# Changing a minibinder against an AraC-type domain

The target was an AraC-type arabinose-binding/dimerisation domain-containing protein from Mycoplasmatota.

Target sequence: MSKLQLEELPIEINIRNIKSKVIIDNNYMTMKNLILNSYEKIPEHNVPVNVTFLVLDGRGQITIGNNIYDVIKNSIVLCPPNTTMSVSAGKEGLSFINIKTPGIKILK

Starting binder: SKSDLEALQALFQLYEQGQKAYQEEMKKTPKGDPKERQQLRQEFQIFNQLLSSVAEDILEEMAKN

The two are predicted to dock like this:
Amino acid sequence: MSKLQLEELPIEINIRNIKSKVIIDNNYMTMKNLILNSYEKIPEHNVPVNVTFLVLDGRGQITIGNNIYDVIKNSIVLCPPNTTMSVSAGKEGLSFINIKTPGIKILK
Amino acid sequence: SKSDLEALQALFQLYEQGQKAYQEEMKKTPKGDPKERQQLRQEFQIFNQLLSSVAEDILEEMAKN
């Protein structure tokens, strides 16, 4: 497929009960659209790969290590490997693309 | 603005990370498996299209300000 249409992708509920749309799932890249409702949170965690957050809509906070970033549409936040991260959606919710390079199997 | 420039810089870093990962995966994927190689290429094209679309949005916002 040469064109991405997020509205056409199926919504799945991930292990943290967050709405997720899988865009890419292979060894070189895992890319998902995560859709947080009002005040939903992704708790503190880390992974052994680079993670990039690309905000599509809404607003909230993304915490990387000791740094807290207020985010809105087109905010881009980079997280180095093995660095703690968390996400808090605000009143309007938060939709973002989570990109892991290299990829980590989505099955977990 | 300064935040727009930082967003473009972050986007470029993301592109470099993705390109490096894609190139390494293509090296591991045998050339005798054309369906798997085409799948990897198509997914990388989706990634590039996303980055281009975001870059255009940021550049348009910068032109308004």
């Amino acid at each position: 497929m040469s064109k991405l249409q997020l509205e056409e992708l199926p919504i799945e509920i991930n292990i943290r009960n967050i709405k997720s749309k899988v865009i890419i799932d292979n060894n070189y890249m895992t890319m998902k659209n995560l859709i947080l409702n009002s005040y939903e949170k992704i708790p503190e965690h880390n992974v052994p790969v680079n993670v990039t957050f690309l905000v599509l809509d809404g607003r909230g906070q993304i915490t990387i290590g000791n740094n807290i970033y207020d985010v809105i549409k087109n905010s881009i936040v980079l997280c180095p490997p093995n660095t703690t991260m968390s996400v808090s959606a605000g009143k309007e919710g938060l939709s973002f693309i989570n990109i892991k390079t290299p990829g980590i199997k989505i099955l977990k | 603005s300064k935040s727009d420039l930082e967003a473009l810089q972050a986007l470029f870093q993301l592109y470099e990370q993705g390109q490096k990962a894609y190139q390494e995966e293509m090296k591991k994927t045998p050339k005798g498996d054309p369906k798997e190689r085409q799948q990897l290429r198509q997914e990388f094209q989706i990634f590039n299209q996303l980055l281009s679309s975001v870059a255009e949005d940021i550049l348009e916002e910068m032109a308004k300000n």

All structures and binding effects described here were computed, and none was measured.

## Round 1: A7V+A10V+Q17G

With A7V+A10V+Q17G in its first helix, the binder was predicted to bind much worse than the starting design, which remained the running best. Binder A7 had grazed target N74 and I76, and A10 had rested against I76 and L78. Binder Q17 had touched target N50 and hydrogen-bonded to T101. The variant had no reliable placement. Glycine cannot make that side-chain bond, and branched valines may have crowded the target's strands, but the effects could not be separated.

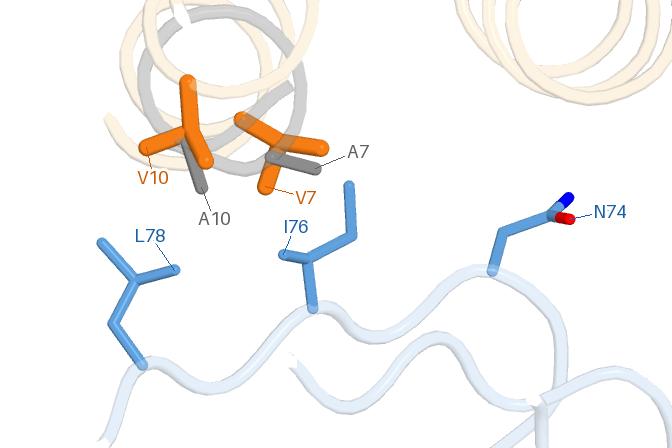
Binder changes A10V and A7V, with old side chains in gray, new ones in orange, and target N74, I76 and L78 in blue. In every panel, a dashed line is a polar contact in that particular model; a bond that most other predictions lack is treated as absent in the text.

## Round 2: A21L+I46A

A21L+I46A, one change in each helix, was predicted to bind far worse and was dropped. Binder A21 had sat against the target's loop residue Y28, while I46 had met L4 near the target's N-terminus. No convincing complex emerged. Leucine may have been too large beside the ring, alanine too small to reach its partner, or both.

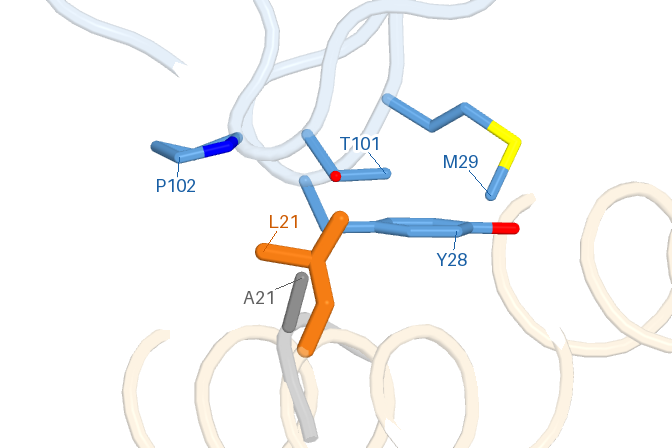
A21L laid onto the earlier design's pose, with target Y28, M29, T101 and P102.

## Round 3: L11M+V54A

The binder carrying L11M+V54A was predicted to bind worse, so the running best stood. Binder L11 and V54, on different helices, had covered the target's strand residues I76 and L54, respectively. The new arrangement was uncertain, but a flexible methionine and a short alanine plausibly fitted this hydrophobic patch less snugly.

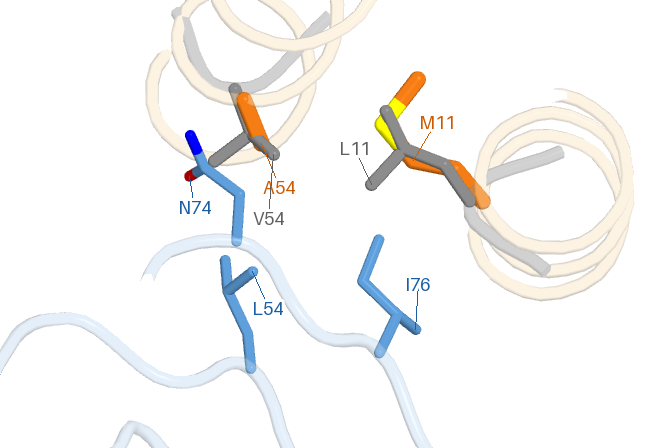
V54A and L11M beside target L54, N74 and I76.

## Round 4: Q17S+F44Y+I46A

Q17S+F44Y+I46A was predicted to bind much worse and was set aside. In the second helix, binder F44 had leaned on target Y28 and hydrogen-bonded to it through the backbone. Tyrosine added a hydroxyl there, while the other changes shortened side chains that had reached target T101 and L4. Without a dependable model of the complex, no single change could be blamed.

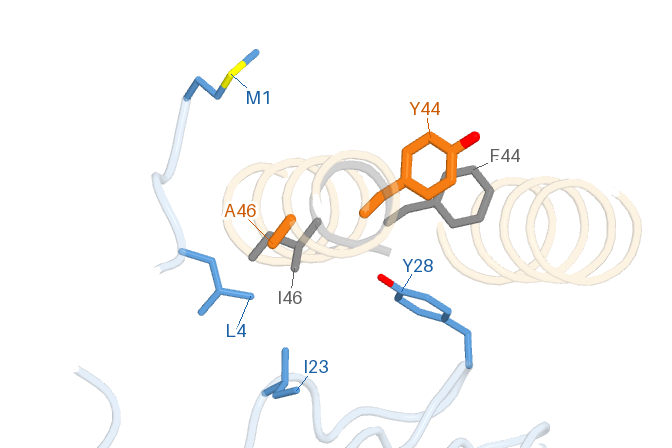
I46A and F44Y with target M1, L4, I23 and Y28.

## Round 5: L50V

With L50V alone, the binder was predicted to bind about as well as the running best, which stayed in place. Leucine had reached from the second helix to target M31, L54 and I97, whereas valine kept only M31. A smaller hydrophobic side chain apparently sufficed here, despite the lost contacts.

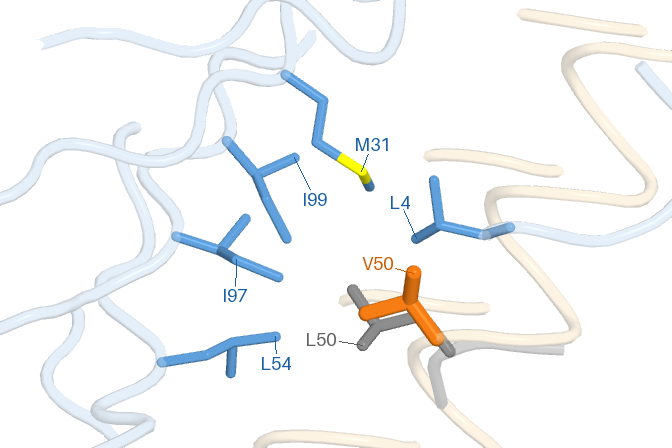
L50V among target L4, M31, L54, I97 and I99.

## Round 6: D4N+L11I+D57Q

Combining D4N+L11I+D57Q gave a design predicted to bind far worse, and it was not kept. Binder D4 had lacked a steady partner, D57 had only brushed target K73 and N74, and L11 had lain against target I76. The variant could not be placed reliably. Isoleucine branches closer to the backbone than leucine and may have fitted poorly, though removing two negative charges could also have mattered.

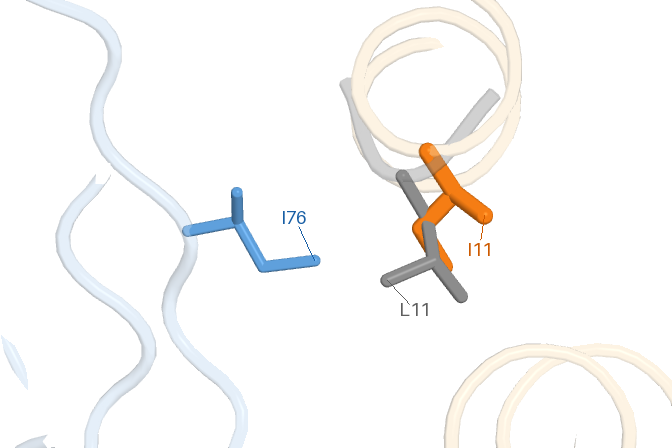
L11I next to target I76.

## Round 7: E25N

The single change E25N was predicted to make binding much worse and was discarded. From the first helix, binder E25 had hydrogen-bonded to target N27 and lain along both N27 and Y28. Asparagine can also form hydrogen bonds, but it is shorter and uncharged. It may have failed to hold this loop, although no trustworthy structure showed how.

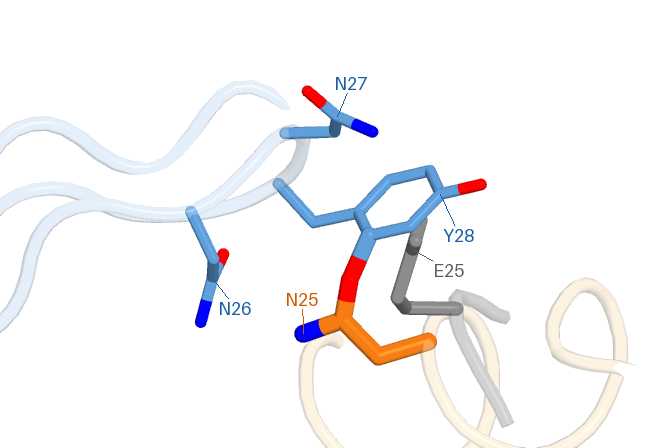
E25N with target N26, N27 and Y28.

## Round 8: A7W+L11S+L14M

A7W+L11S+L14M, all along the first helix, was predicted to bind far worse, leaving the running best unchanged. Binder A7 had skimmed target N74 and I76, L11 had covered I76, and L14 had nestled against T52 and I99. The resulting complex was too uncertain to interpret. Tryptophan's bulk, serine's polarity and methionine's flexibility could each have disturbed this largely hydrophobic face.

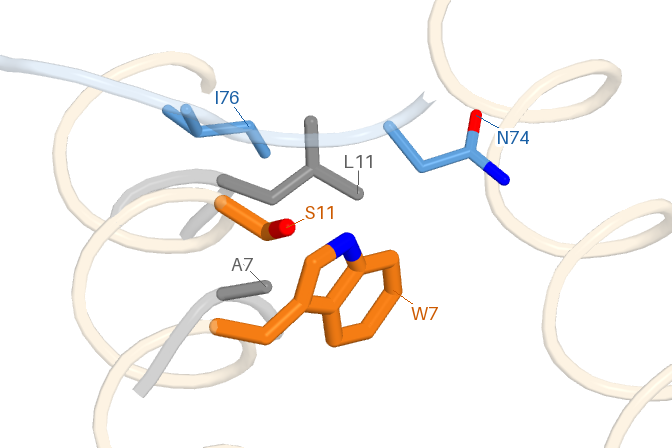
A7W and L11S near target N74 and I76.

## Round 9: A21L+F47L

The pair A21L+F47L was predicted to bind much worse and went no further. Binder F47 had spread from the second helix across target M29, M31 and I99, a nonpolar surface suited to a broad ring. Leucine may have underfilled it, or the leucine at binder position 21 may have crowded target Y28. There was no credible placement to decide between them.

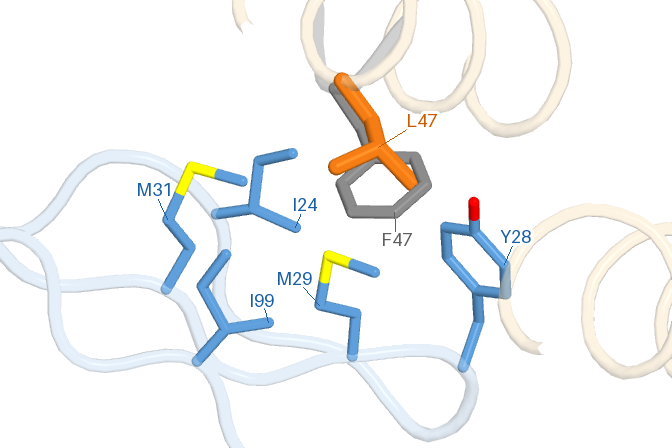
F47L with target I24, Y28, M29, M31 and I99.

## Round 10: E25K

After E25K, the binder was predicted to bind far worse, so glutamate stayed. The contacts with target N27 and Y28 gave way to an unresolved binding mode. Lysine has ample length, but it reverses the charge and its side chain cannot accept a hydrogen bond. Together with E25N, this suggested that the loop needed glutamate's combination of reach and chemistry.

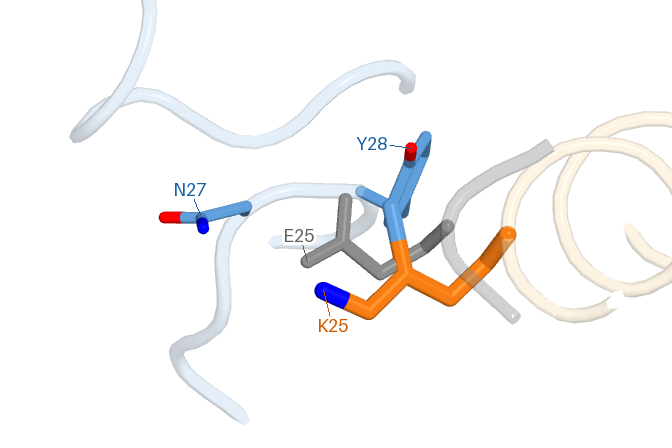
E25K beside target N27 and Y28.

## Round 11: L50A

L50A was predicted to bind much worse and was rejected. Only a methyl group remained where leucine had met target M31, L54 and I97, and the binder no longer settled into a clear position. Since valine had been tolerated, the site seemed to require some minimum of hydrophobic bulk.

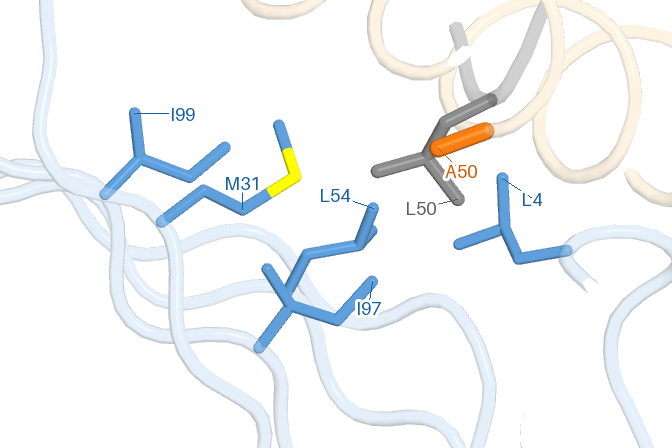
L50A among target L4, M31, L54, I97 and I99.

## Round 12: A21G

A21G was predicted to bind better and became the running best. Alanine had pressed against target Y28, whereas glycine only grazed it. Glycine usually costs helix stability, and a lighter contact did not itself explain the gain. One possibility was that removing the methyl gave the ring room to settle among its other binder partners, which would also fit the poor results of both A21L variants.

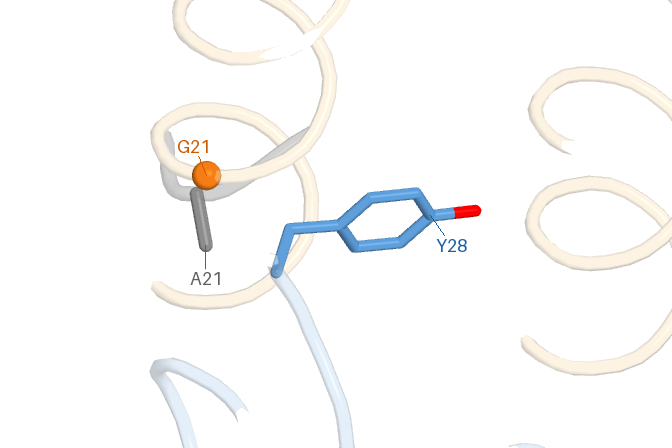
A21G next to target Y28.

## Round 13: Y22W+L50Q

Added to the A21G design, Y22W+L50Q was predicted to bind far worse, and neither change was retained. Binder Y22 had flanked target Y28 from the first helix, and L50 had occupied the patch around target M31. No reliable complex was obtained. Burying glutamine's polar amide among hydrophobic residues was probably costly, but the larger ring could have contributed.

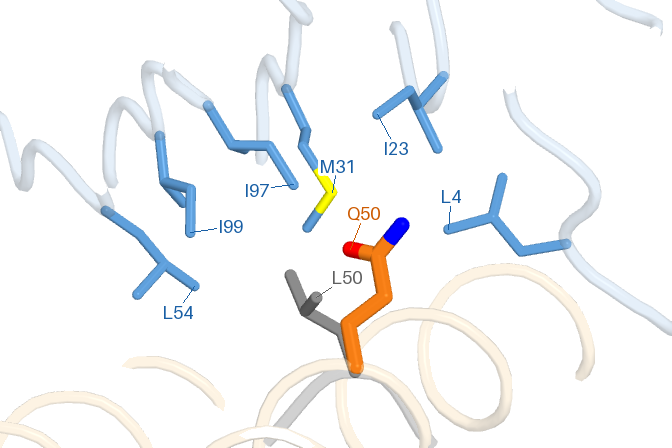
L50Q laid onto the earlier design's pose, with target L4, I23, M31, L54, I97 and I99.

## Round 14: Y22W

On its own, Y22W was predicted to bind worse, so tyrosine stayed. Tryptophan still touched target Y28, but binder L40 lost its contact with target N26 and its backbone hydrogen bond to Y28. Farther away, binder A10 lost target I76. The bigger ring may have shifted the whole binder. This milder setback also suggested that L50Q had added harm in the previous round.

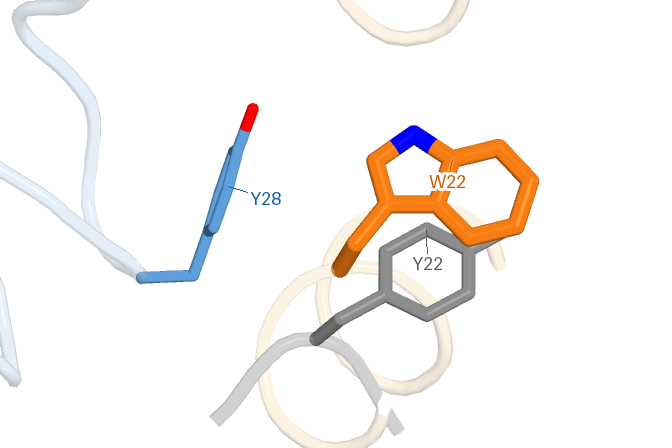
Y22W beside target Y28.

## Round 15: E25R+F47V

The E25R+F47V variant was predicted to bind much worse and was dropped. In the running best, binder E25 held the target's N27 and Y28, while F47 covered target M29 and M31. The variant's placement was uncertain. Arginine reversed the charge as lysine had, and valine removed most of the ring's surface, so either could have been responsible.

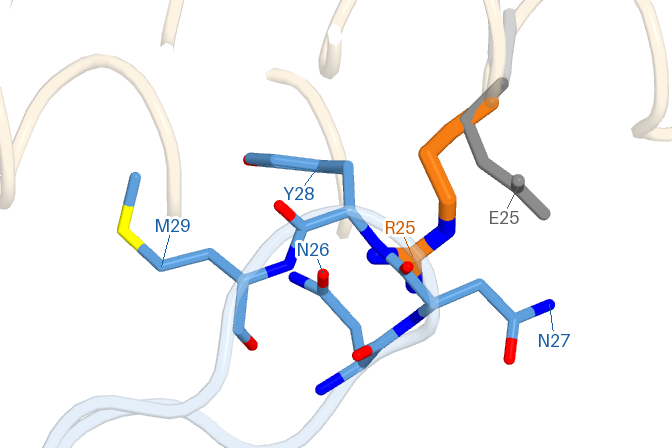
E25R laid onto the earlier design's pose, with target N26, N27, Y28 and M29.

## Round 16: G18V+V54M

With G18V+V54M, the binder was predicted to bind far better, and both changes joined A21G in the running best. Binder G18 had scarcely reached target Y28, M29 and T101, whereas valine sat against Y28 and M29. Binder M54 kept the contact with target L54. Elsewhere, binder E43, I46 and F47 gained packing against target N26, I24 and I99, respectively.

Valine may have filled a gap under the first helix, while methionine, which favors helices more than valine does, may have helped seat the second. Neither was tested alone, so the gain belonged to the pair.

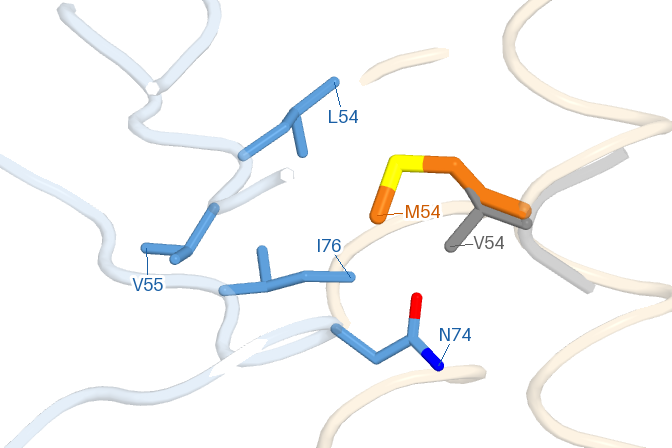
V54M with target L54, V55, N74 and I76.

## Round 17: Q13I+Y22V+M54I

Against the new running best, Q13I+Y22V+M54I was predicted to bind much worse and was not adopted. Binder Q13 had lightly touched target L78, Y22 had met target Y28, and M54 had met target L54. No dependable arrangement emerged. All three replacements branch near the backbone, which may have strained the helices, and one also removed an aromatic partner of the target's loop.

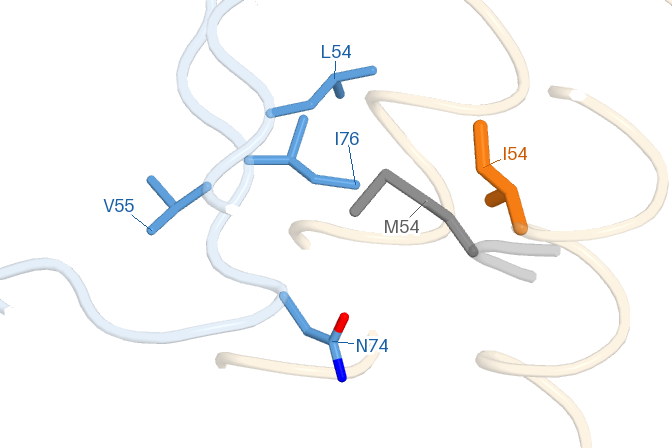
M54I laid onto the earlier design's pose, with target L54, V55, N74 and I76.

## Round 18: L11N

L11N was predicted to bind far worse, and leucine was kept. Asparagine still touched target I76, but a polar amide is a poor match for that hydrocarbon side chain. Distant contacts also went: binder L40 lost its backbone hydrogen bond to target Y28, and binder E43 and F44 stopped packing against target N26 and Y28, respectively. A local mismatch seemed to have loosened the wider interface.

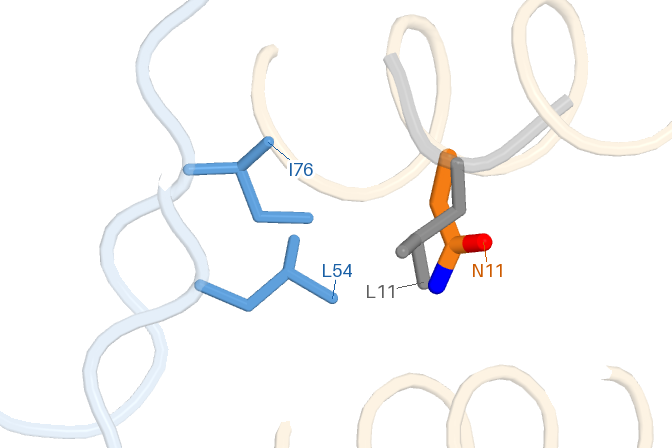
L11N near target L54 and I76.

## Round 19: A10M+L50V+S53K

A10M+L50V+S53K was predicted to bind better and became the running best. Binder M10 kept alanine's contacts with target I76 and L78 and added V77. Binder V50 held target M31 and I97 but gave up L54, and neither serine nor lysine at binder position 53 made a lasting contact. Methionine's wider coverage of the strand was a plausible source of the gain, as L50V had been neutral earlier, but that was in a different background and A10M was never isolated.

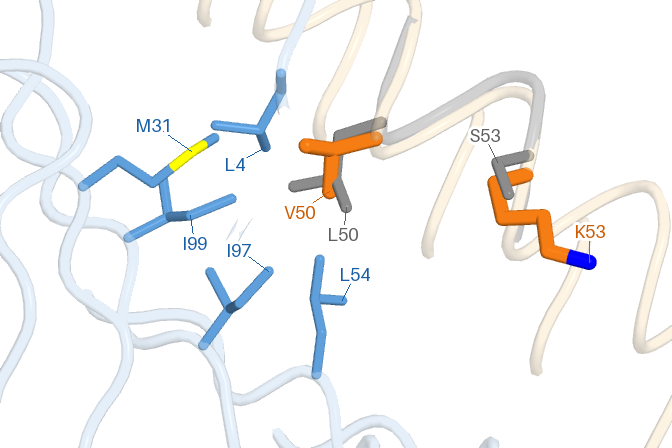
L50V and S53K with target L4, M31, L54, I97 and I99.

## The resulting design and what the target favored

The best design overall carried A10M+G18V+A21G+L50V+S53K+V54M. It was predicted to bind far better than the start, with a confidently modelled interface.

Final binder: SKSDLEALQMLFQLYEQVQKGYQEEMKKTPKGDPKERQQLRQEFQIFNQVLSKMAEDILEEMAKN

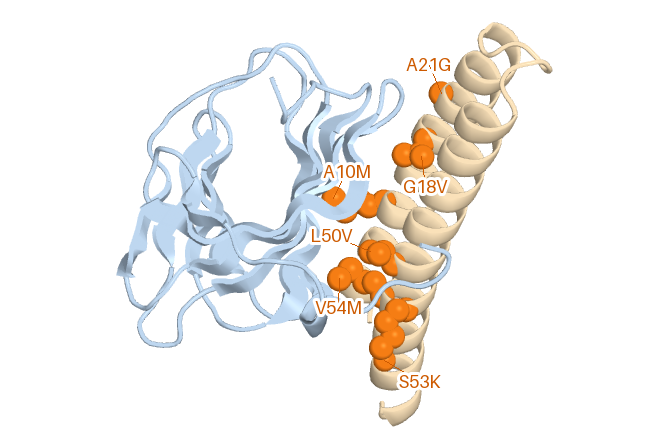
The whole final complex, with the target in pale blue, the binder in pale orange and side chains that differ from the start as orange spheres.

The predictions favored a hydrophobic face laid across the target's strands. Binder M10, L11 and M54 gathered around target I76, L14 met target T52 and I99, and F47 and V50 together covered target M29, M31, I97 and I99. Leucine or valine served at binder position 50, and every variant that replaced L11 or F47 fared worse, though usually alongside other changes.

Around target Y28, the favored binder combined V18, aromatic Y22 and F44, and L40, with glycine at position 21. Glutamate at binder position 25 supplied a hydrogen bond to target N27, while binder Q17, E43 and Q49 bonded to target T101, N26 and the N-terminal backbone, respectively.

The clearest things to avoid in the binder, each predicted to weaken binding on its own, were asparagine at position 11, tryptophan at 22, asparagine or lysine at 25, and alanine at 50.